# Substitutions in a nanobody against a YceI-like protein

The target was the lipid/polyisoprenoid-binding YceI-like domain-containing protein from a Gammaproteobacteria bacterium.

Target sequence: MNKAIATTLMLVWSAGLQAESWVLDNESSHLSFVTVKAGDLAEAHRFRRLSGEVSIDGAAAIVIDLASVDTLIPIRDERMREHLFRTIQFPKATVSLQFDPEQITSIAEGSSGTLSLDGELTMMNYRIPVRTDALVVRLTPTEVLVVSRKPVVVHAASLRMVEGIEKLREIASLPSISKAVTVNFALSFVLR

Starting nanobody, numbered sequentially along the chain: EVQLVESGGRLVRTGGSLRLSCAASGFGFTIFARGWFRQAPGKEREVVAAIYARPGKTWHADFVKGRFTISRDNAKNTVYLQMNSLKPEDTAVYYCAALIETGLGEFHLYWGQGTQVTVSS

This is the structural model for those sequences.
Amino acid sequence: MNKAIATTLMLVWSAGLQAESWVLDNESSHLSFVTVKAGDLAEAHRFRRLSGEVSIDGAAAIVIDLASVDTLIPIRDERMREHLFRTIQFPKATVSLQFDPEQITSIAEGSSGTLSLDGELTMMNYRIPVRTDALVVRLTPTEVLVVSRKPVVVHAASLRMVEGIEKLREIASLPSISKAVTVNFALSFVLR
Amino acid sequence: EVQLVESGGRLVRTGGSLRLSCAASGFGFTIFARGWFRQAPGKEREVVAAIYARPGKTWHADFVKGRFTISRDNAKNTVYLQMNSLKPEDTAVYYCAALIETGLGEFHLYWGQGTQVTVSS
Repeated sequence: MNKAIATTLMLVWSAGLQAESWVLDNESSHLSFVTVKAGDLAEAHRFRRLSGEVSIDGAAAIVIDLASVDTLIPIRDERMREHLFRTIQFPKATVSLQFDPEQITSIAEGSSGTLSLDGELTMMNYRIPVRTDALVVRLTPTEVLVVSRKPVVVHAASLRMVEGIEKLREIASLPSISKAVTVNFALSFVLR
Repeated sequence: EVQLVESGGRLVRTGGSLRLSCAASGFGFTIFARGWFRQAPGKEREVVAAIYARPGKTWHADFVKGRFTISRDNAKNTVYLQMNSLKPEDTAVYYCAALIETGLGEFHLYWGQGTQVTVSS
């Protein structure tokens, strides 16, 4: 089967026989993390490029493009890419999890429910468990919002990031930068 | 602290028009998304229309498509629902909902108190 025929069959198959899945809408999604410097100066930052999919059978994968970090200070973003995330070598963070799909499908349109999320973050070739509770909102018949109710706490030591944080602290002439961050999210998924 | 103030619900005749408003007030927040929902007596709440702050993407339920339009005025932090060609089946309490991001990156979902729309035969 040539590539043109296979492409056509894939499109027809997708329209007629595709199992439904929920695809992350990056433009309508947000993921933030909070850093604390000098003991008590908290700042929220984000990643601009996310992708993801939740299959109808409850398998989910969310991909964070780490080079897309946005602290609103371009030189800080570059320093984080170079020294903290090392994005040339480690461009992505991935969250994977499995849940019971009935927990989503049982939520009526315009209603919400709580989903306990127990997943795995893969970053810099390390895998760590992540747990949080999320509010799931069926905002429209084809769109679901997944909103954090309990922040995800990530420790730099679990991901080999302590040295990178200390490098950033030194460059910025700060007395301290916290080695733990909190992560919050509002993720929009569209049914395909 | 965020407050949602709904207005515009009233009695109208079949075929009439109505505009609902929902103003968000307070400070220290960014609106992420807003929606209009409705609940008829004895029925579950259902989404009517939604609008995202960026880039202003909208969605409308099939049962109102072509008749209802969600819109916004960003300067007033207000979202509207223009309701045309009203039917008795549109009779419900209409709720505004807003997903708000705080200055510390936290997300909170707020609901208005609801406004009654009644469409007479």

All structures and outcomes here were predicted by computer, and none was tested experimentally.

## Step 1: W59→F and L104→I

According to the prediction, W59→F with L104→I made the binder worse at holding the target. W59 in CDR2 had rested against target T140, while L104 in CDR3 only grazed target V34 and A44. The variant could not be placed reliably, neither substitution could be blamed alone, and the starting design remained the parent.

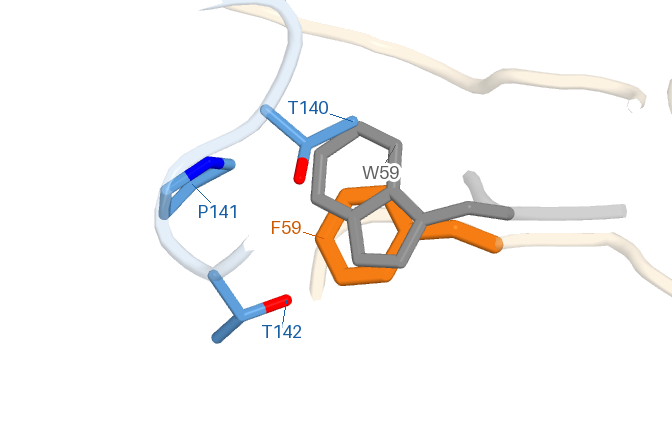
W59→F beside target T140, P141 and T142, with the old side chain gray, the new one orange and target residues blue. The close-ups each come from a single predicted structure, whose polar contacts are dashed; only those that persist from model to model count as bonds in the text.

## Step 2: P55→N and E106→Q

P55→N with E106→Q probably gave a better binder, going by the model. In CDR2, P55 had leaned on target loop residue E27; asparagine hydrogen-bonded to its backbone, which a proline side chain cannot do. Binder position 106 traded a glancing contact with target N184 for one with R149, and binder E101 lost its hydrogen bond to target H30. The new backbone bond seemed the likelier benefit, though it was not isolated. Both substitutions were kept.

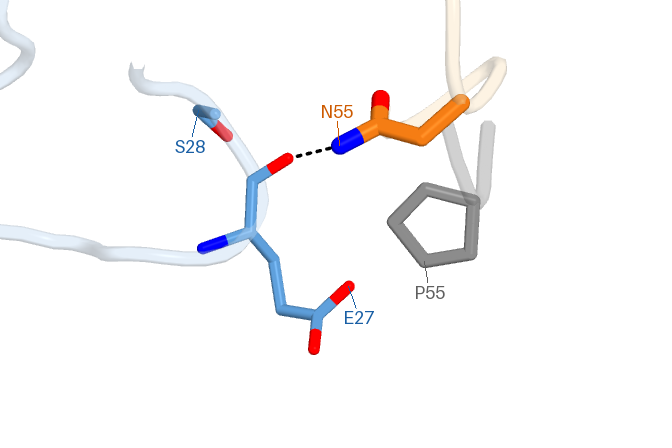
P55→N beside target E27 and S28.

## Step 3: Y52→R, L104→V and G105→S

Against the target, the variant with Y52→R, L104→V and G105→S was predicted to perform far worse than the parent. Y52 in CDR2 had packed against target S28, E143 and L145 and hydrogen-bonded to E143 and S188, whereas the CDR3 pair made only light contacts. No dependable pose emerged. Arginine may have fitted poorly, or CDR3 may have needed its leucine or its flexible glycine. The parent stayed.

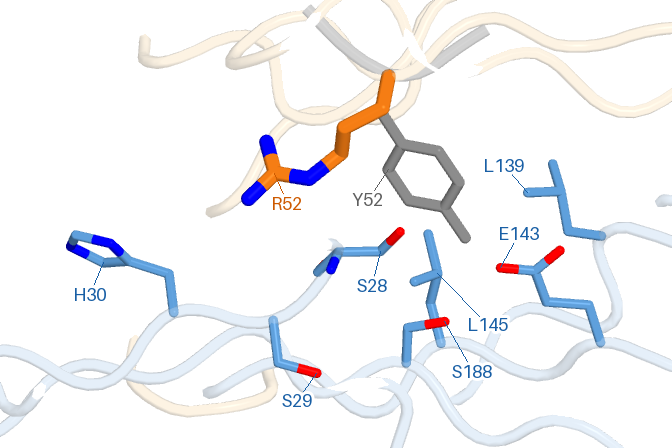
Y52→R, laid onto the parent's pose, near target S28, E143, L145 and S188.

## Step 4: A33→I, R54→S and Q106→E

For A33→I, R54→S and Q106→E, the computed verdict was an equivalent binder. I33 in CDR1 just reached target L139 and L145, but binder Y52 lost its packing on L145. S54 in CDR2 removed a positive charge near target R46, E106 brushed target N184, and binder E101 regained its bond to target H30. Gains and losses may have cancelled, and nothing was carried forward.

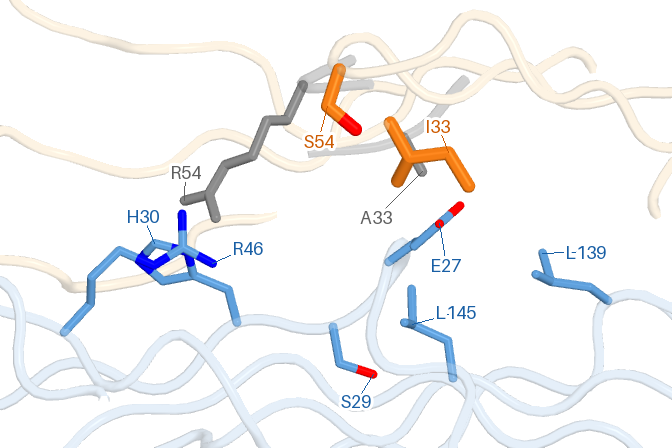
R54→S and A33→I with target E27, R46, L139 and L145.

## Step 5: T58→A, Q106→E and H108→Y

The call for T58→A, Q106→E and H108→Y was that predicted binding stayed flat. Positions 58 in CDR2 and 108 in CDR3 had no lasting target contact before or after. E106 again skimmed target N184 in place of R149, and the bond from binder E101 to target H30 returned without evident benefit. The parent was unchanged.

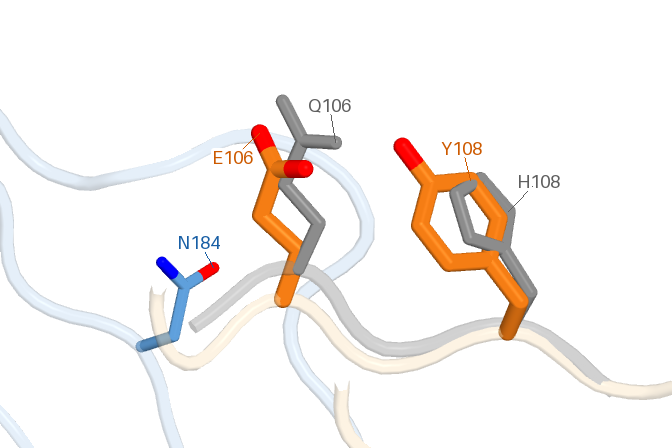
Q106→E and H108→Y with target N184, the parent laid onto the new pose.

## Step 6: G103→K

G103→K likely favored complex formation in the model. The CDR3 glycine had made no steady contact, and lysine only grazed target A44. Elsewhere, binder W59 gained packing on target E143, binder E101 recovered its bond to target H30, and binder Y52 came off target L145. The benefit may therefore have been indirect, perhaps through a less flexible loop. K103 was kept.

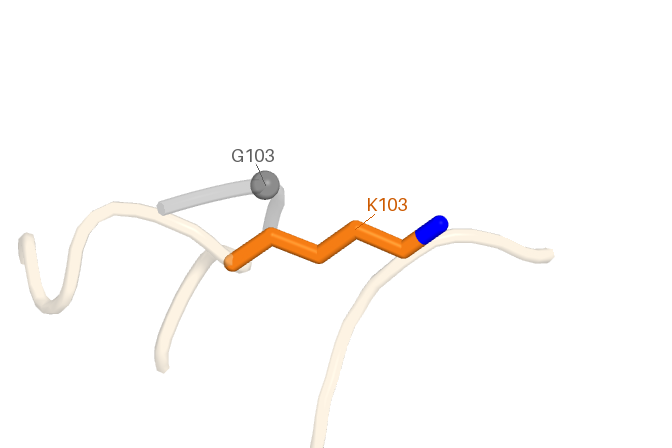
G103→K, with the parent laid onto the new pose.

## Step 7: F107→V

By the prediction, F107→V left the binder far worse at holding the target. This CDR3 ring had lain across target strand residues H30, V147, N184, F185 and A186, and without it no convincing complex was found. A short, branched valine presumably could not cover so broad a patch. F107 stayed.

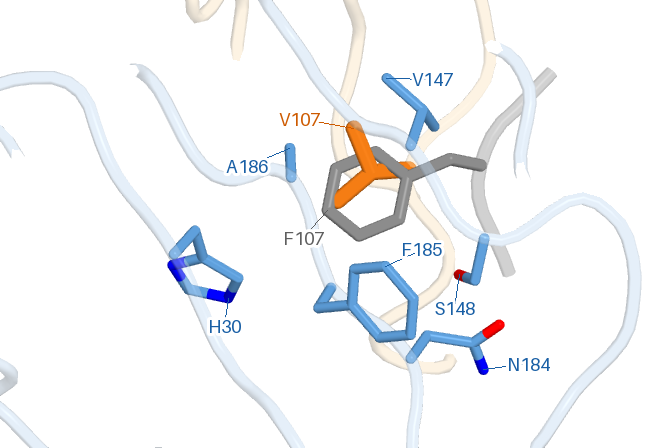
F107→V against target H30, V147, N184, F185 and A186.

## Step 8: F32→W and L109→F

F32→W with L109→F was marked by the model as probably a far worse binder. F32 in CDR1 had fitted against target S29, H30 and A186; tryptophan kept only H30. In CDR3, F109 packed on target L135 and V137, where leucine had hardly reached L135, and binder Y52 gained a bond to target S188. An oversized residue 32 was thus the more plausible culprit, but both substitutions were dropped.

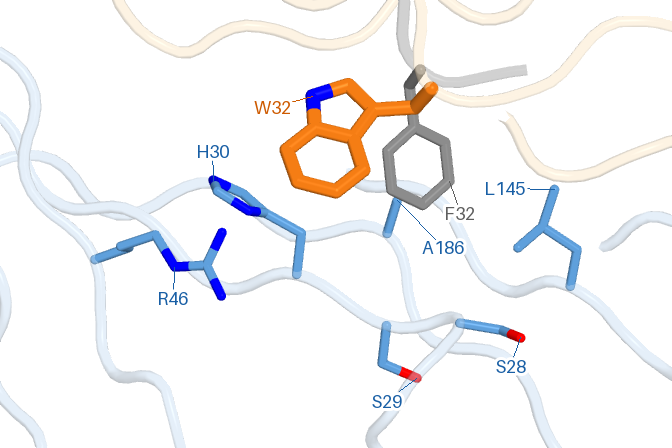
F32→W among target S28, S29, H30 and A186.

## Step 9: A53→I

The A53→I variant outperformed the parent in the prediction. Neither side chain at this CDR2 position made steady target contact, and neighboring R54 lost its hydrogen bonds to the backbone of target E27 and S29. The contacts did not explain the gain. I53 joined the parent.

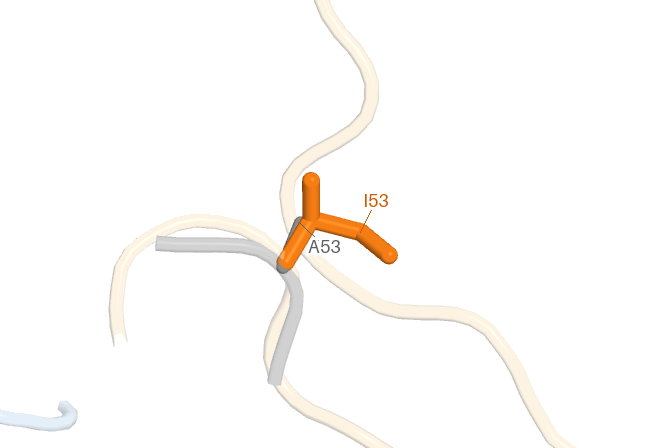
A53→I in close-up.

## Step 10: Y52→W

For Y52→W, the modelled verdict was a severely impaired binder. Tyrosine had packed on target S28 and hydrogen-bonded to E143; tryptophan gave these up and lay against target L139 instead. The larger ring probably did not fit beside S28, and it was discarded.

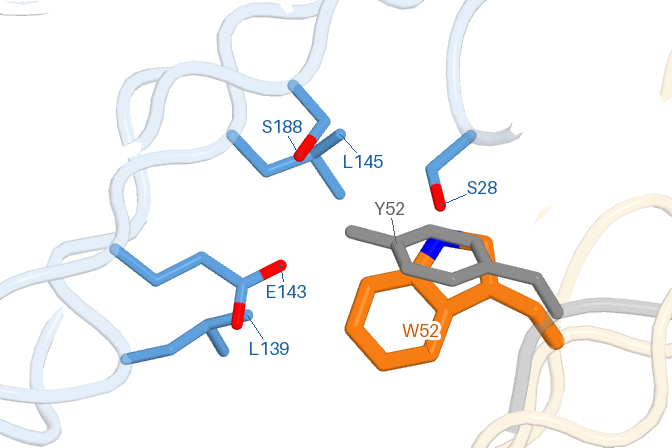
Y52→W near target S28, L139 and E143.

## Step 11: K57→L

The call for K57→L was that predicted binding fell sharply. K57 in CDR2 had formed salt bridges with target D25 and E143, and the leucine variant had no trustworthy pose. Leaving these carboxylates beside a hydrocarbon, without their positive partner, was the likely cost. The lysine stayed.

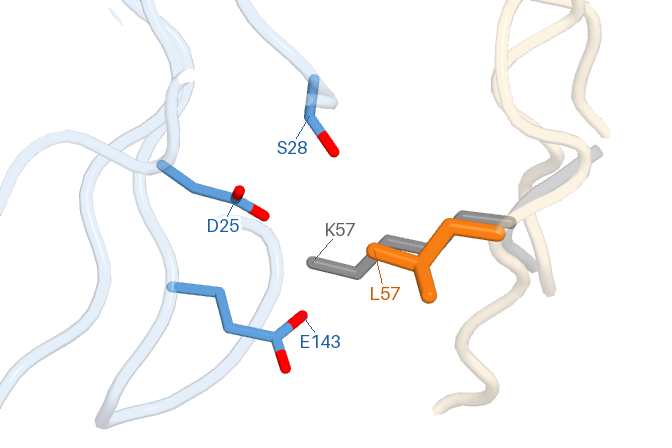
K57→L beside target D25, S28 and E143.

## Step 12: Y52→M and I100→V

Y52→M with I100→V was expected to favor complex formation. Methionine gave up the hydrogen bond to target E143 but, unlike tryptophan, preserved packing on S28, suggesting that fit mattered more than that bond. Position 100 in CDR3 had no stable target contact either way. Binder R54 regained its bond to the target S29 backbone, and framework D62 settled against target P141. Both substitutions were kept, their shares unresolved.

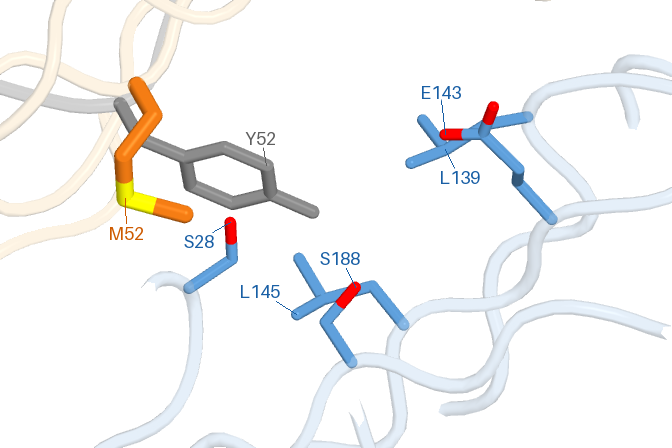
Y52→M near target S28, E143 and L145.

## Step 13: A33→M, R54→K and E101→L

According to the prediction, A33→M, R54→K and E101→L together made the binder better at holding the target. M33 reached target L145, which alanine had not. L101 in CDR3 packed on target H30, replacing glutamate's hydrogen bonds to H30 and S32. K54 lost arginine's bonds to target H30 and the E27 and S29 backbone, while remaining near target R46. Added nonpolar contact apparently outweighed the lost polar bonds, and all three entered the parent.

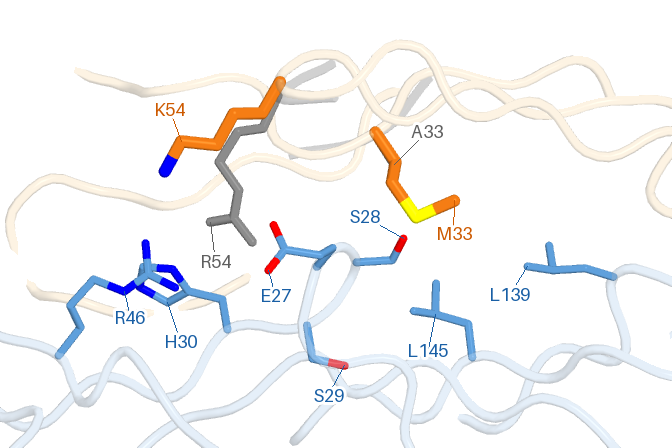
R54→K and A33→M with target E27, S29, H30, R46 and L145.

## Step 14: K54→Y and N55→L

K54→Y with N55→L probably gave a worse binder, as computed. Y54 removed the like charge near target R46 but found no steady contact. L55 merely rested on target E27, whereas asparagine had hydrogen-bonded to its backbone and to target S28. As in step 2, this suggested that binder position 55 suited a polar side chain. Neither substitution was kept.

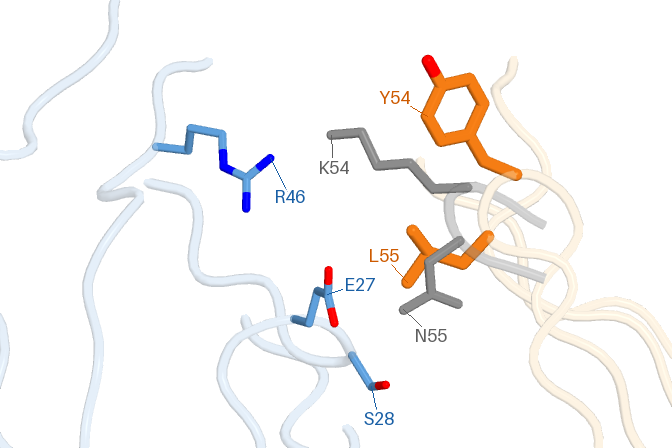
N55→L and K54→Y beside target E27, S28 and R46.

## Step 15: K54→D

Against the target, the K54→D variant was predicted to perform on par with the parent. Aspartate ended the like-charge pairing with target R46 but formed no salt bridge or other lasting contact. Charge here seemed to matter little, which pointed further to N55→L as the trouble in step 14. K54 stayed.

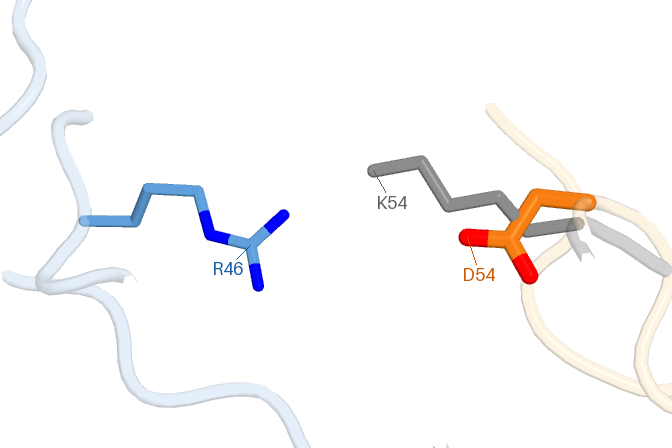
K54→D near target R46.

## Step 16: W59→S and L101→I

For W59→S with L101→I, the predicted verdict was an equivalent binder. Serine kept a hydrogen bond to target E143 but lost tryptophan's packing on S28, L139, T140 and E143; isoleucine still lay against target H30. That bond may have mattered more than bulk. Phenylalanine in step 1 could not have formed it, although neither had W59 at that stage. The parent was retained.

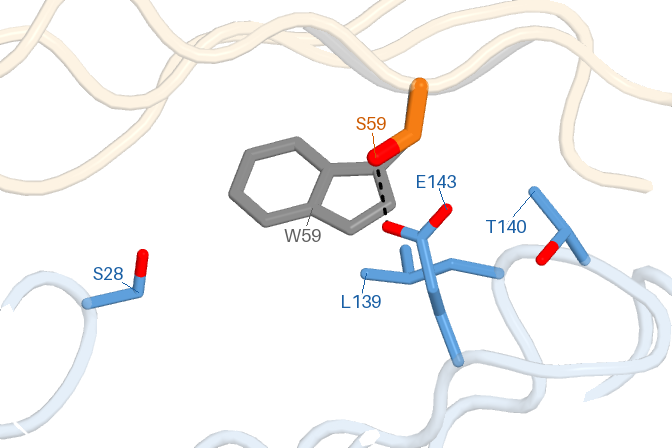
W59→S beside target S28, L139, T140 and E143.

## The best design and what the target favored

The step 13 design was the best overall, predicted to bind far better than the start, with a confidently modelled interface. It carried A33→M, Y52→M, A53→I, R54→K, P55→N, I100→V, E101→L, G103→K and E106→Q.

Final sequence: EVQLVESGGRLVRTGGSLRLSCAASGFGFTIFMRGWFRQAPGKEREVVAAIMIKNGKTWHADFVKGRFTISRDNAKNTVYLQMNSLKPEDTAVYYCAALVLTKLGQFHLYWGQGTQVTVSS

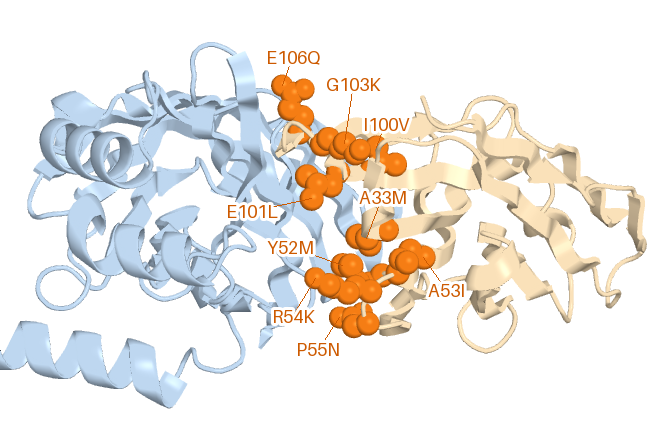
The final complex, with the target pale blue, the binder pale orange and side chains that differ from the start as orange spheres.

Most clearly, the predictions favored an aromatic ring at binder 107, across target H30, V147 and N184 to A186, and a positive charge at binder 57, between target D25 and E143. Around these they favored moderately sized nonpolar residues: F32 and leucine or isoleucine at 101 on target H30, M33 on target L145 and M52 on target S28. Hydrogen-bonding side chains suited binder 55, facing target E27 and S28, and perhaps 59, facing target E143. These surrounding preferences rested mostly on grouped substitutions. Binder I53 and K103 each helped with little or no direct contact, while position 54 tolerated either charge.

The predictions argued against shrinking binder F107, replacing K57 with a hydrophobic residue or putting tryptophan at 52. Less certainly, they also disfavored tryptophan at 32 and leucine at 55.